# Reading a nanobody interface on an ABC transporter subunit

The starting design was a 119-residue nanobody, modelled against an ABC transporter ATP-binding protein from Actinomycetes. It sat with both its CDR loops and one face of its framework against the target.

Target sequence: MPGKEPDRSKEPDRSKERIVSLAAPPPVLSARGQRKEYGTGEGLVRAVDGVDLDVGAGETVAITGPSGCGKSTLLHLLGGLDRPSGGEVRLNGRRIDDLGEKALARVRRTEVAYVFQSFHLLEELTAVENVELPALLAGRSPRSARRRALDLLDRLGLAGRARHLPSALSGGQRQRVAVARALSNEPLAVLADEPTGNLDSAATADVLRLFAELRDAGQTLVIVTHDPRVAAAADRAFSMRDGVLAGESGPAGPACGRLAGAEG

Starting nanobody: EVQLVESGGGVVQPGGSLRLSCAASGFTVSRAVMYWYRQAAGIERELIASISRSGGTNYVDSVKGRFTISRDNSENTMYLQMNSLRAEDTGLYYCAAVLVEGFLESFYWGQGTLVTVSS

Backbone model:
């Protein structure tokens, strides 16, 4: 059978030249010298004390550490939920830490999305109403927002639960609704704060499978957690202590080849 | 603390007009995204109109051209002007508000006001 041969591997100079001449795409998220301080004088607390971090497109990064180490604070800085006391944050190469409130609100509305441990679903709204809300807030028509929300719920196995209030959903189902809501505006990055912390083992496994599916579809994810199962599933994992990143580890290692499924 | 109180519902003949009001307290209407929903008996509630903080509006097709959402910041009140009313417009009408304070969202419902288009 012709035309199928790895014999074209005999053109390594051209392949290597293309690889060398192509600049790596910028990280989806890039943090440099991130600091977050609270209080003044003797009461000063440095919740984040000089953090550098890059997160690539389609990459899942986990940040671990003990309670109070600064991981949630760092996650909030990365998505523009809070402003740093120092350093810079970039989203797709654009600096966001110094944006005016109007521009930053636009970033939070459409370019990043959060998933929280306590779900933060609006208990007054059904599942589909929760999922469509970000699109409505971004100015999409009611019809377009509803159609997107129904499609997301269907993809996440919740089509039959679209009209249920959160009180009628299990914790795992609530978290799937929260993930669907996070995907509503097709964000560049999804930032998850202890996303399995209120879930039993079976629901945790289901949410981890969901995150793996999102990664495989090219979604960039940053997850803060102290659950080793979550950290083990990430492309890269960092430990955080006393406001700084103390180390890096990951099941895939730096090559990301074993995680090519997330890129493919 | 946050309250939304609808008023202006009532009985009206087909082809008639009605203006609903949603008086807000505990927040400034210009700082919220606000909505009108309606719910006919036995049917799930439906978002029919919205107004953004910048004043941009959206409508479902079934009311477009007949209904107008607006707000009056000096009265801290949102309105729904309903013209060319039809029997299918009968139902409970709720206002709703989404407040974004810093990085948090909160959703509030009014109690509803009944609109009956006489058959």
């Amino acid at each position: 059978m012709p035309g199928k041969e790895p014999d074209r591997s005999k053109e390594p100079d051209r392949s290597k030249e293309r690889i060398v001449s192509l600049a790596a795409p910028p990280p989806v998220l890039s943090a440099r010298g991130q600091r977050k301080e609270y209080g003044t004088g003797e009461g000063l607390v440095r919740a984040v004390d000089g953090v550098d971090l890059d997160v690539g497109a389609g990459e899942t990064v986990a940040i671990t550490g003990p309670s109070g180490c600064g991981k949630s604070t760092l996650l909030h800085l990365l998505g523009g939920l809070d402003r740093p006391s120092g350093g810079e944050v970039r989203l797709n190469g654009r600096r966001i830490d110094d944006l005016g409130e109007k521009a930053l609100a636009r970033v939070r509305r459409t370019e990043v999305a959060y998933v929280f441990q306590s779900f933060h679903l609006l208990e007054e709204l059904t599942a589909v109403e929760n999922v469509e809300l970000p699109a409505l807030l971004a100015g999409r028509s009611p019809r377009s927002a509803r159609r997107r929300a129904l499609d997301l719920l269907d993809r996440l196995g919740l089509a039959g639960r679209a009209r249920h209030l959160p009180s009628a959903l299990s914790g795992g189902q609530r978290q799937r609704v929260a993930v669907a809501r996070a995907l509503s505006n097709e964000p560049l990055a999804v930032l998850a704060d202890e996303p399995t912390g209120n879930l039993d083992s079976a629901a945790t496994a289901d949410v981890l499978r969901l995150f793996a599916e999102l990664r495989d579809a090219g979604q960039t994810l940053v997850i803060v957690t102290h659950d080793p199962r979550v950290a083990a599933a990430a492309d890269r994992a960092f430990s955080m202590r006393d406001g700084v990143l103390a180390g890096e580890s990951g099941p895939a290692g730096p090559a990301c080849g074993r995680l090519a499924g997330a890129e493919g | 603390e946050v309250q939304l109180v609808e008023s202006g519902g009532g009985v009206v003949q087909p082809g008639g007009s009605l203006r609903l009001s949603c008086a807000a307290s505990g927040f400034t209407v210009s700082r919220a995204v606000m909505y009108w929903y309606r719910q006919a008996a036995g049917i799930e509630r439906e978002l029919i109109a919205s107004i953004s903080r910048s004043g941009g509006t959206n409508y479902v097709d079934s009311v477009k051209g007949r209904f107008t959402i607006s707000r009056d910041n000096s009265e801290n009140t949102m309105y729904l002007q309903m013209n060319s009313l039809r029997a299918e417009d009968t139902g409970l009408y709720y206002c709703a508000a989404v407040l974004v304070e810093g990085f948090l969202e909160s959703f509030y419902w009014g109690q509803g006001t009944l609109v009956t288009v006489s058959s």

Residues are numbered sequentially along each chain, not by an antibody scheme. The binder's Val33 and Val98 rested on target Leu137, while its Tyr35 and Leu47 met the neighbouring helical residue, Leu136. In CDR3, Phe107 covered target Leu122 and Leu125, and Phe103 reached target Leu81, Asp82 and Arg108. The framework added salt bridges from Glu44, Arg45 and Asp61 to target Arg163, Glu129 and Arg143, respectively.

A script chose the edits, and each step was compared with the parent, meaning the best design up to that point. Every structure and outcome here reflects a prediction model's view of the interface, and none was measured in a lab.

## Step 1: S54D and V98Y

The binder was changed by S54D in CDR2 and V98Y in CDR3, and predicted binding improved.

Val98 had touched only target Leu137, whereas the larger Tyr98 also reached Leu122 and Leu133. Position 54 had no stable contact as serine or aspartate. Elsewhere, binder Asn58 gained a hydrogen bond to the backbone of target Arg140. Covering more of the leucine patch is a plausible reason for the gain, though the edits were not tested separately. Both were carried forward.

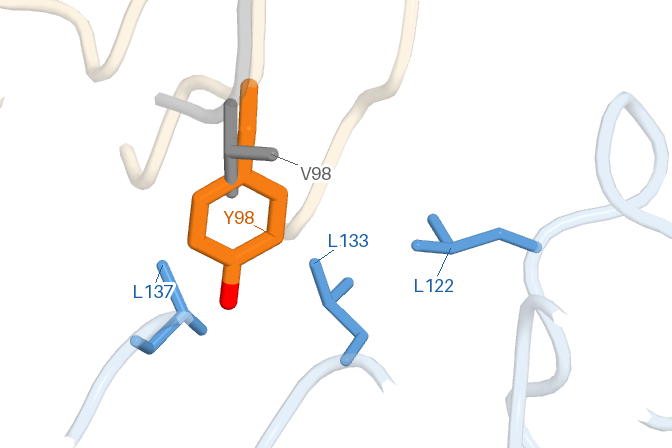
V98Y beside target Leu122, Leu133 and Leu137, with the old side chain in gray, the new one in orange and target residues in blue. The close-ups each come from a single predicted structure, whose polar contacts are dashed; the text counts only contacts that most of the models share.

## Step 2: Y35R and F103T

The variant with Y35R in CDR1 and F103T in CDR3 was classed as sharply reducing predicted affinity.

In the parent, Tyr35 grazed target Leu133 and Leu137, and Phe103 lay against target Leu81. The variant could not be placed reliably, so its contacts are unknown. Putting a charge beside leucines could be costly, as could swapping a broad ring for a small polar side chain. Neither edit was kept.

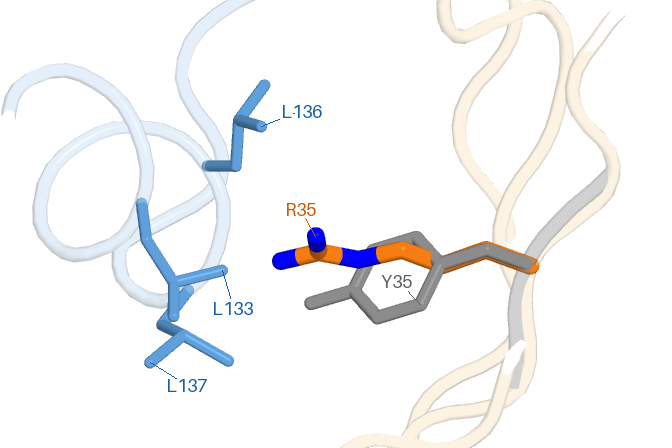
Y35R overlaid on the parent's pose, near target Leu133, Leu136 and Leu137.

## Step 3: V33Y and N58S

With V33Y in CDR1 and N58S in CDR2, the binder was expected to bind far less readily.

Val33 had sat against target Leu137, and Asn58 had hydrogen-bonded to the backbone of target Arg140. No dependable arrangement emerged for the variant. Tyrosine may have crowded a space suited to valine, or serine may have been too short to reach the backbone. The parent stayed.

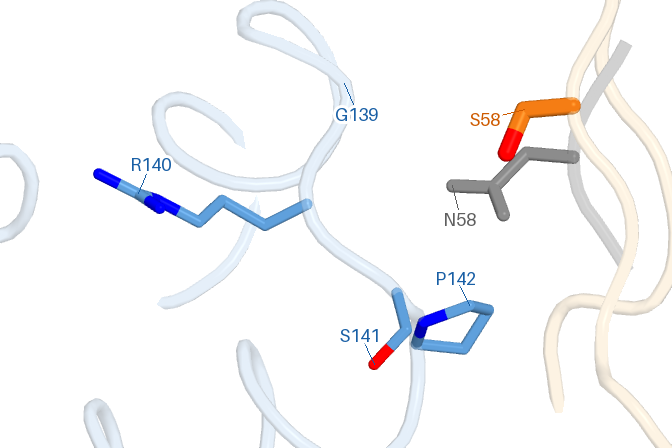
N58S beside target Gly139, Arg140, Ser141 and Pro142.

## Step 4: Y59W

After Y59W in CDR2, computed binding to the target appeared about unchanged.

Tyrosine and tryptophan both only brushed target Pro142, so the larger ring seems to have found little extra surface to cover. The salt bridge from binder Asp61 to target Arg143 disappeared with no clear net cost, suggesting that it was not essential. The edit was not adopted.

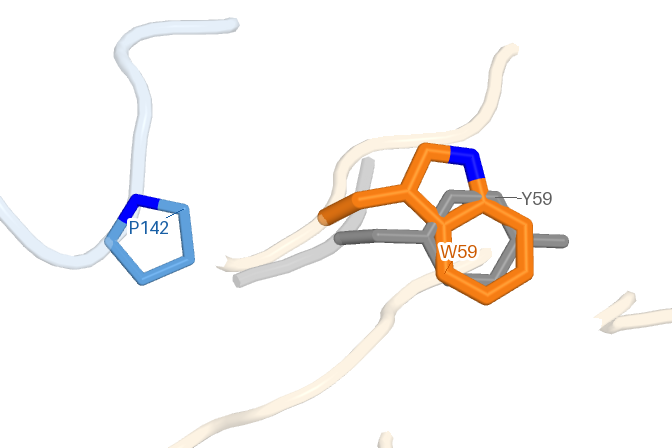
Y59W next to target Pro142.

## Step 5: L104P

Once L104P was made in CDR3, the modelled interaction was severely undermined.

Leu104 had no persistent contact with the target, and the variant had no trustworthy pose, so contacts do not explain the loss. Proline restricts the backbone and removes an amide hydrogen, which may have distorted the loop carrying binder Phe103 and Phe107. Leucine was retained.

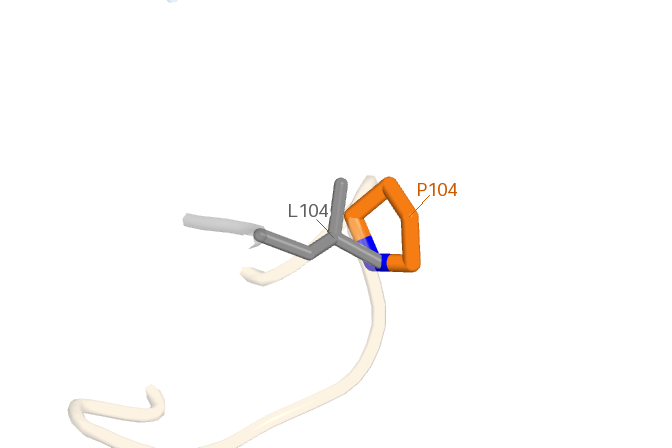
L104P overlaid on the parent's pose, with no target residue near enough to draw.

## Step 6: Y98L and F103Y

CDR3 was changed by Y98L and F103Y, with essentially no net effect on predicted binding.

Leu98 kept the packing on target Leu133 and Leu137 but lacked tyrosine's contact with Leu122. Tyr103 held on to target Leu81 and added Phe116 and His120. A loss at one site may have offset a gain at the other, or both edits may have mattered little. The parent was unchanged.

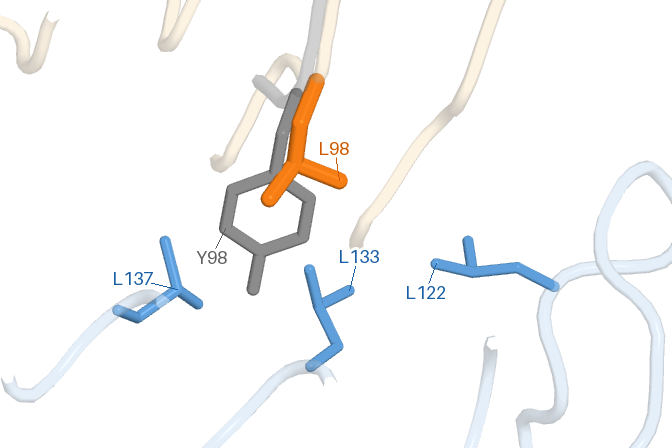
Y98L among target Leu122, Leu133 and Leu137.

## Step 7: Y59A, S106V and F107R

Combining Y59A in CDR2 with S106V and F107R in CDR3 gave a variant of much lower computed affinity.

Binder Tyr59 and Ser106 had made only glancing contact with target Pro142 and Leu122, respectively, while Phe107 packed against target Leu125. The model found no convincing placement afterwards. Replacing that ring with charged arginine is the obvious chemical suspect, but the other edits could have contributed. All three were dropped.

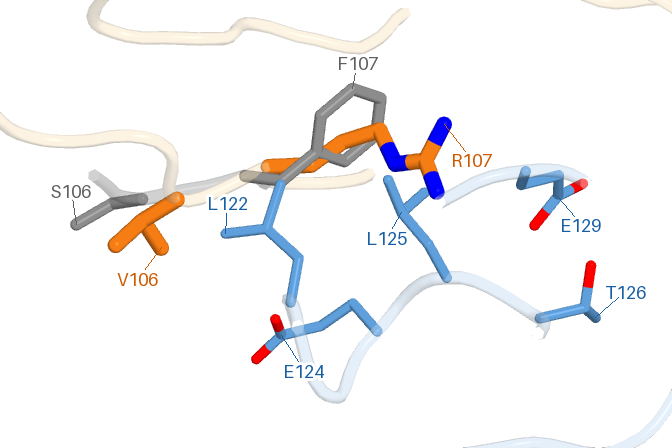
F107R and S106V overlaid on the parent's pose, with target Leu122, Glu124, Leu125, Thr126 and Glu129.

## Step 8: Y59V, Y98M and F107M

Carrying Y59V, Y98M and F107M, the binder was predicted to engage the target much less readily.

These edits removed the rings that had skimmed target Pro142 (Tyr59), covered Leu122, Leu133 and Leu137 (Tyr98), and met Leu125 (Phe107). The resulting pose was too uncertain to read. Valine and methionine are nonpolar too, so hydrophobicity alone seems insufficient, and shape or rigidity may matter at one or more of these sites. The parent stood.

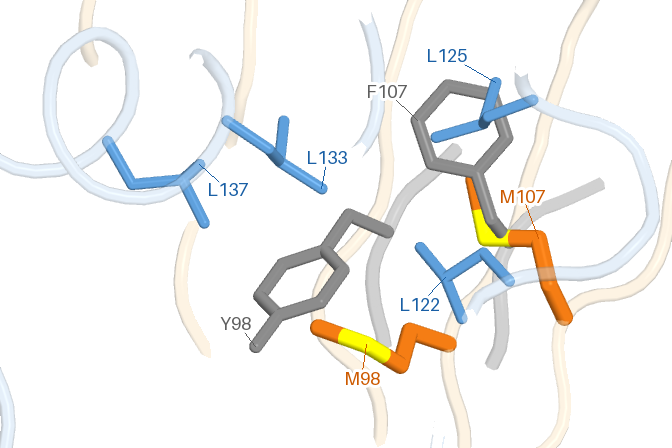
Y98M and F107M with target Leu122, Leu125, Leu133 and Leu137.

## Step 9: E105Y

After E105Y in CDR3, binding looked greatly reduced in the prediction.

Glu105 had only lightly touched target Leu122, but it also formed a salt bridge with target Arg181. The variant did not settle into a reliable pose. Losing the charge, or fitting a bulky ring into the loop, could be responsible. Glutamate stayed.

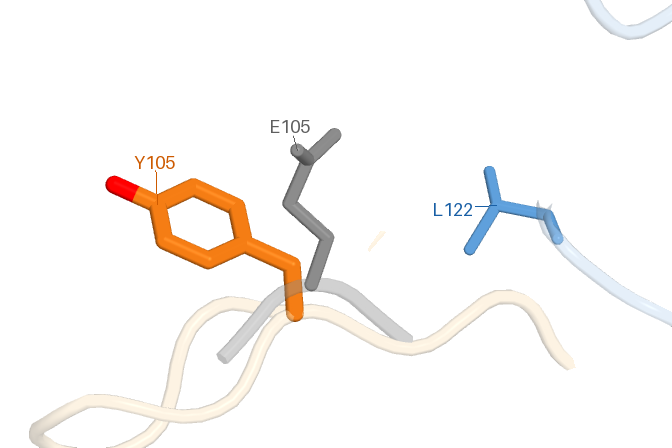
E105Y overlaid on the parent's pose, near target Leu122.

## Step 10: G102F and F107Y

Once G102F and F107Y were made in CDR3, the computed interaction was far weaker.

Gly102 had no lasting target contact, Phe107 rested on target Leu125, and the variant could not be positioned with confidence. Glycine permits backbone turns that phenylalanine disfavours, so the loop may have needed it. Alternatively, a hydroxyl at position 107 may have been poorly accommodated near the leucine. Both edits were discarded.

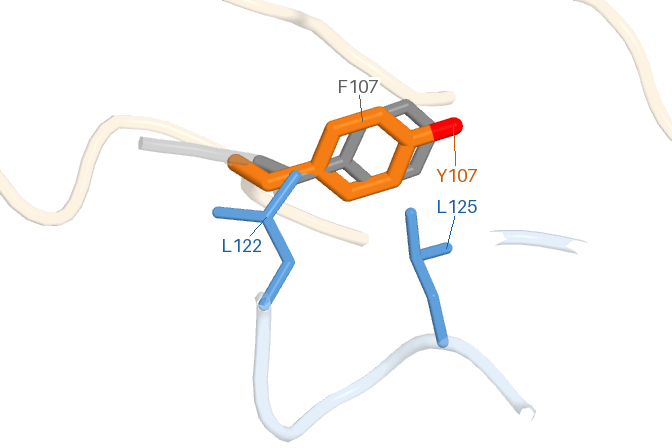
F107Y beside target Leu122 and Leu125.

## Step 11: V33I, N58A and G102F

The binder received V33I, N58A and G102F, one in each CDR. A large drop in predicted binding followed.

No credible pose remained. Alanine cannot make the side-chain hydrogen bond that Asn58 could offer the backbone of target Arg140, and isoleucine adds bulk where Val33 met target Leu137. G102F had now appeared in two heavy losses, though never alone, so the cause stayed unresolved. Nothing was carried forward.

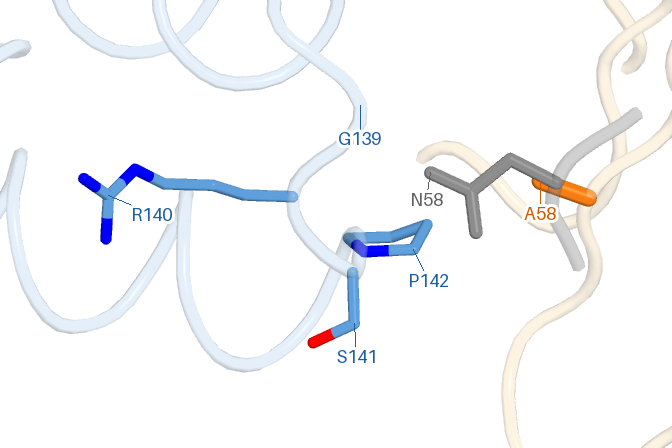
N58A beside target Gly139, Arg140, Ser141 and Pro142.

## Step 12: Y98H

The single CDR3 edit Y98H was classed as enhancing predicted affinity.

His98 packed against target Leu133 and Leu137 and gave up Leu122, which binder Glu105 now covered. The hydrogen bond from binder Asn58 to target Arg140 was lost. The gain belongs to this edit, yet the contacts do not plainly explain it. Perhaps the smaller ring let CDR3 settle more comfortably. This variant became the parent.

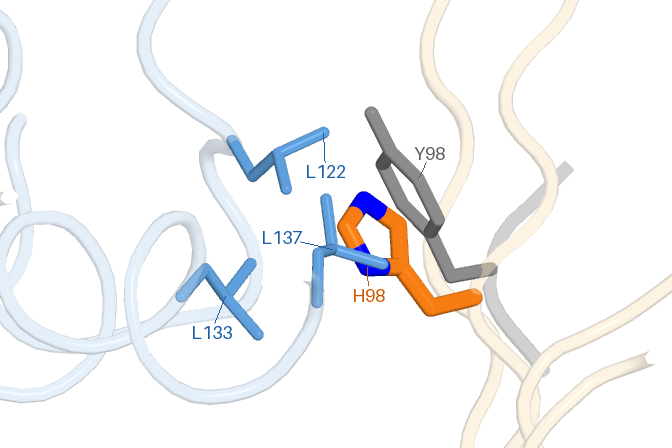
Y98H among target Leu122, Leu133 and Leu137.

## Step 13: V29F, H98V and F103Y

With V29F in CDR1, and H98V and F103Y in CDR3, the binder was expected to bind more readily.

Phe103 had packed only against target Leu81. Tyr103 hydrogen-bonded to the backbone of target Gly79 and nestled among Gly79, Leu81, Arg108 and the strand residues Val112, Ala113, Tyr114 and Phe116. Tyrosine suits such a site because its ring covers nonpolar surface while its hydroxyl can pair with exposed backbone.

Val98 preserved histidine's packing partners, and position 29 made no steady contact either way. Binder Val100 gained target Leu137, and binder Leu104 gained target Phe116 and His120, while Glu105 lost its contact with target Leu122 and its bridge to Arg181.

Tyr103 is a likely contributor, but the same edit brought no net gain in step 6, so its surroundings probably mattered. All three edits were kept.

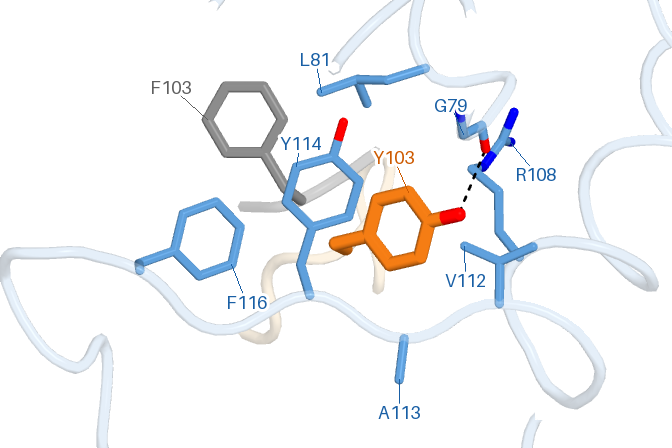
F103Y with target Gly79, Leu81, Arg108, Val112, Ala113, Tyr114 and Phe116.

## Step 14: V33I and Y103F

After V33I in CDR1 and Y103F in CDR3, modelled binding appeared much reduced.

Phe103 retained most of tyrosine's packing but lost both the contact and the hydrogen bond with target Gly79. Ile33 still touched target Leu137, while binder Val98 lost target Leu133. The missing hydroxyl is an attractive explanation. However, every variant that enlarged Val33 fared badly, so crowding there is also possible. Neither edit was kept.

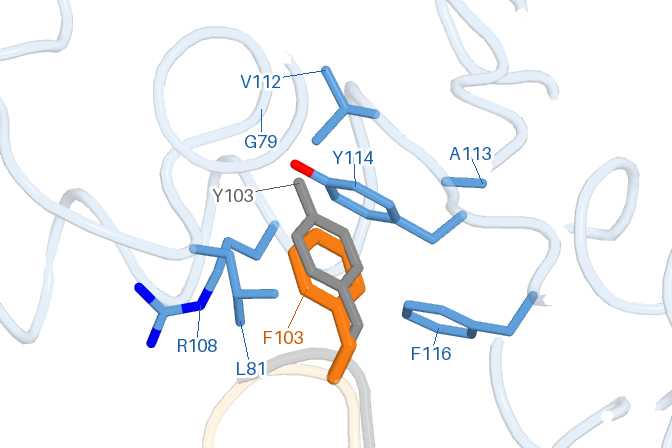
Y103F with target Gly79, Leu81, Arg108, Val112, Ala113, Tyr114 and Phe116.

## What this target wants from a binder

The best design came from step 13. It ranked far above the start and had a confidently predicted interface. Its net changes were V29F, S54D and F103Y, with position 98 back at valine.

Final nanobody: EVQLVESGGGVVQPGGSLRLSCAASGFTFSRAVMYWYRQAAGIERELIASISRDGGTNYVDSVKGRFTISRDNSENTMYLQMNSLRAEDTGLYYCAAVLVEGYLESFYWGQGTLVTVSS

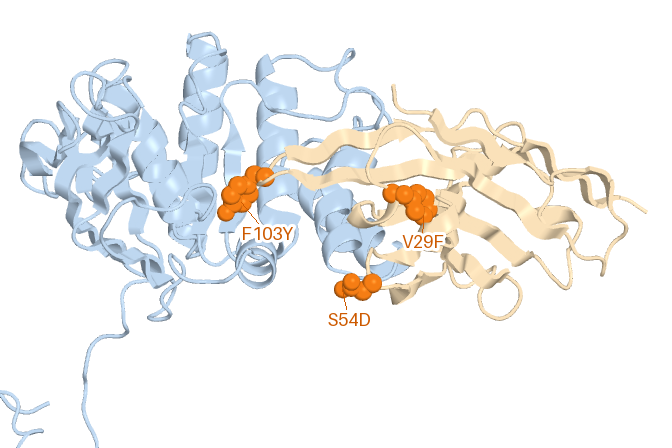
The final complex, with the target in pale blue, the binder in pale orange and side chains that differ from the start as orange spheres.

The predictions favor a binder that covers the target's exposed leucines with well-fitted, largely nonpolar side chains. Binder Val33, Val98 and Val100 met Leu137, Tyr35 and Leu47 met Leu136, and Phe107 met Leu122 and Leu125. Position 98 accepted several side chains and did not need a large one. At position 103, the favored design had a tyrosine packed against the target's strand and bonded to the Gly79 backbone, with binder Leu104 alongside on target Phe116 and His120.

Polar contacts completed the interface: binder Glu44 with target Arg163, binder Arg45 with target Glu129 and the Glu124 backbone, and binder Asn58 with the backbone of target Gly139.

The predictions argue most directly against proline at binder position 104 and tyrosine at 105. With less certainty, because those edits came in groups, they also disfavor enlarging Val33, shortening Asn58, placing arginine at 35 or threonine at 103, and replacing Gly102 or Phe107.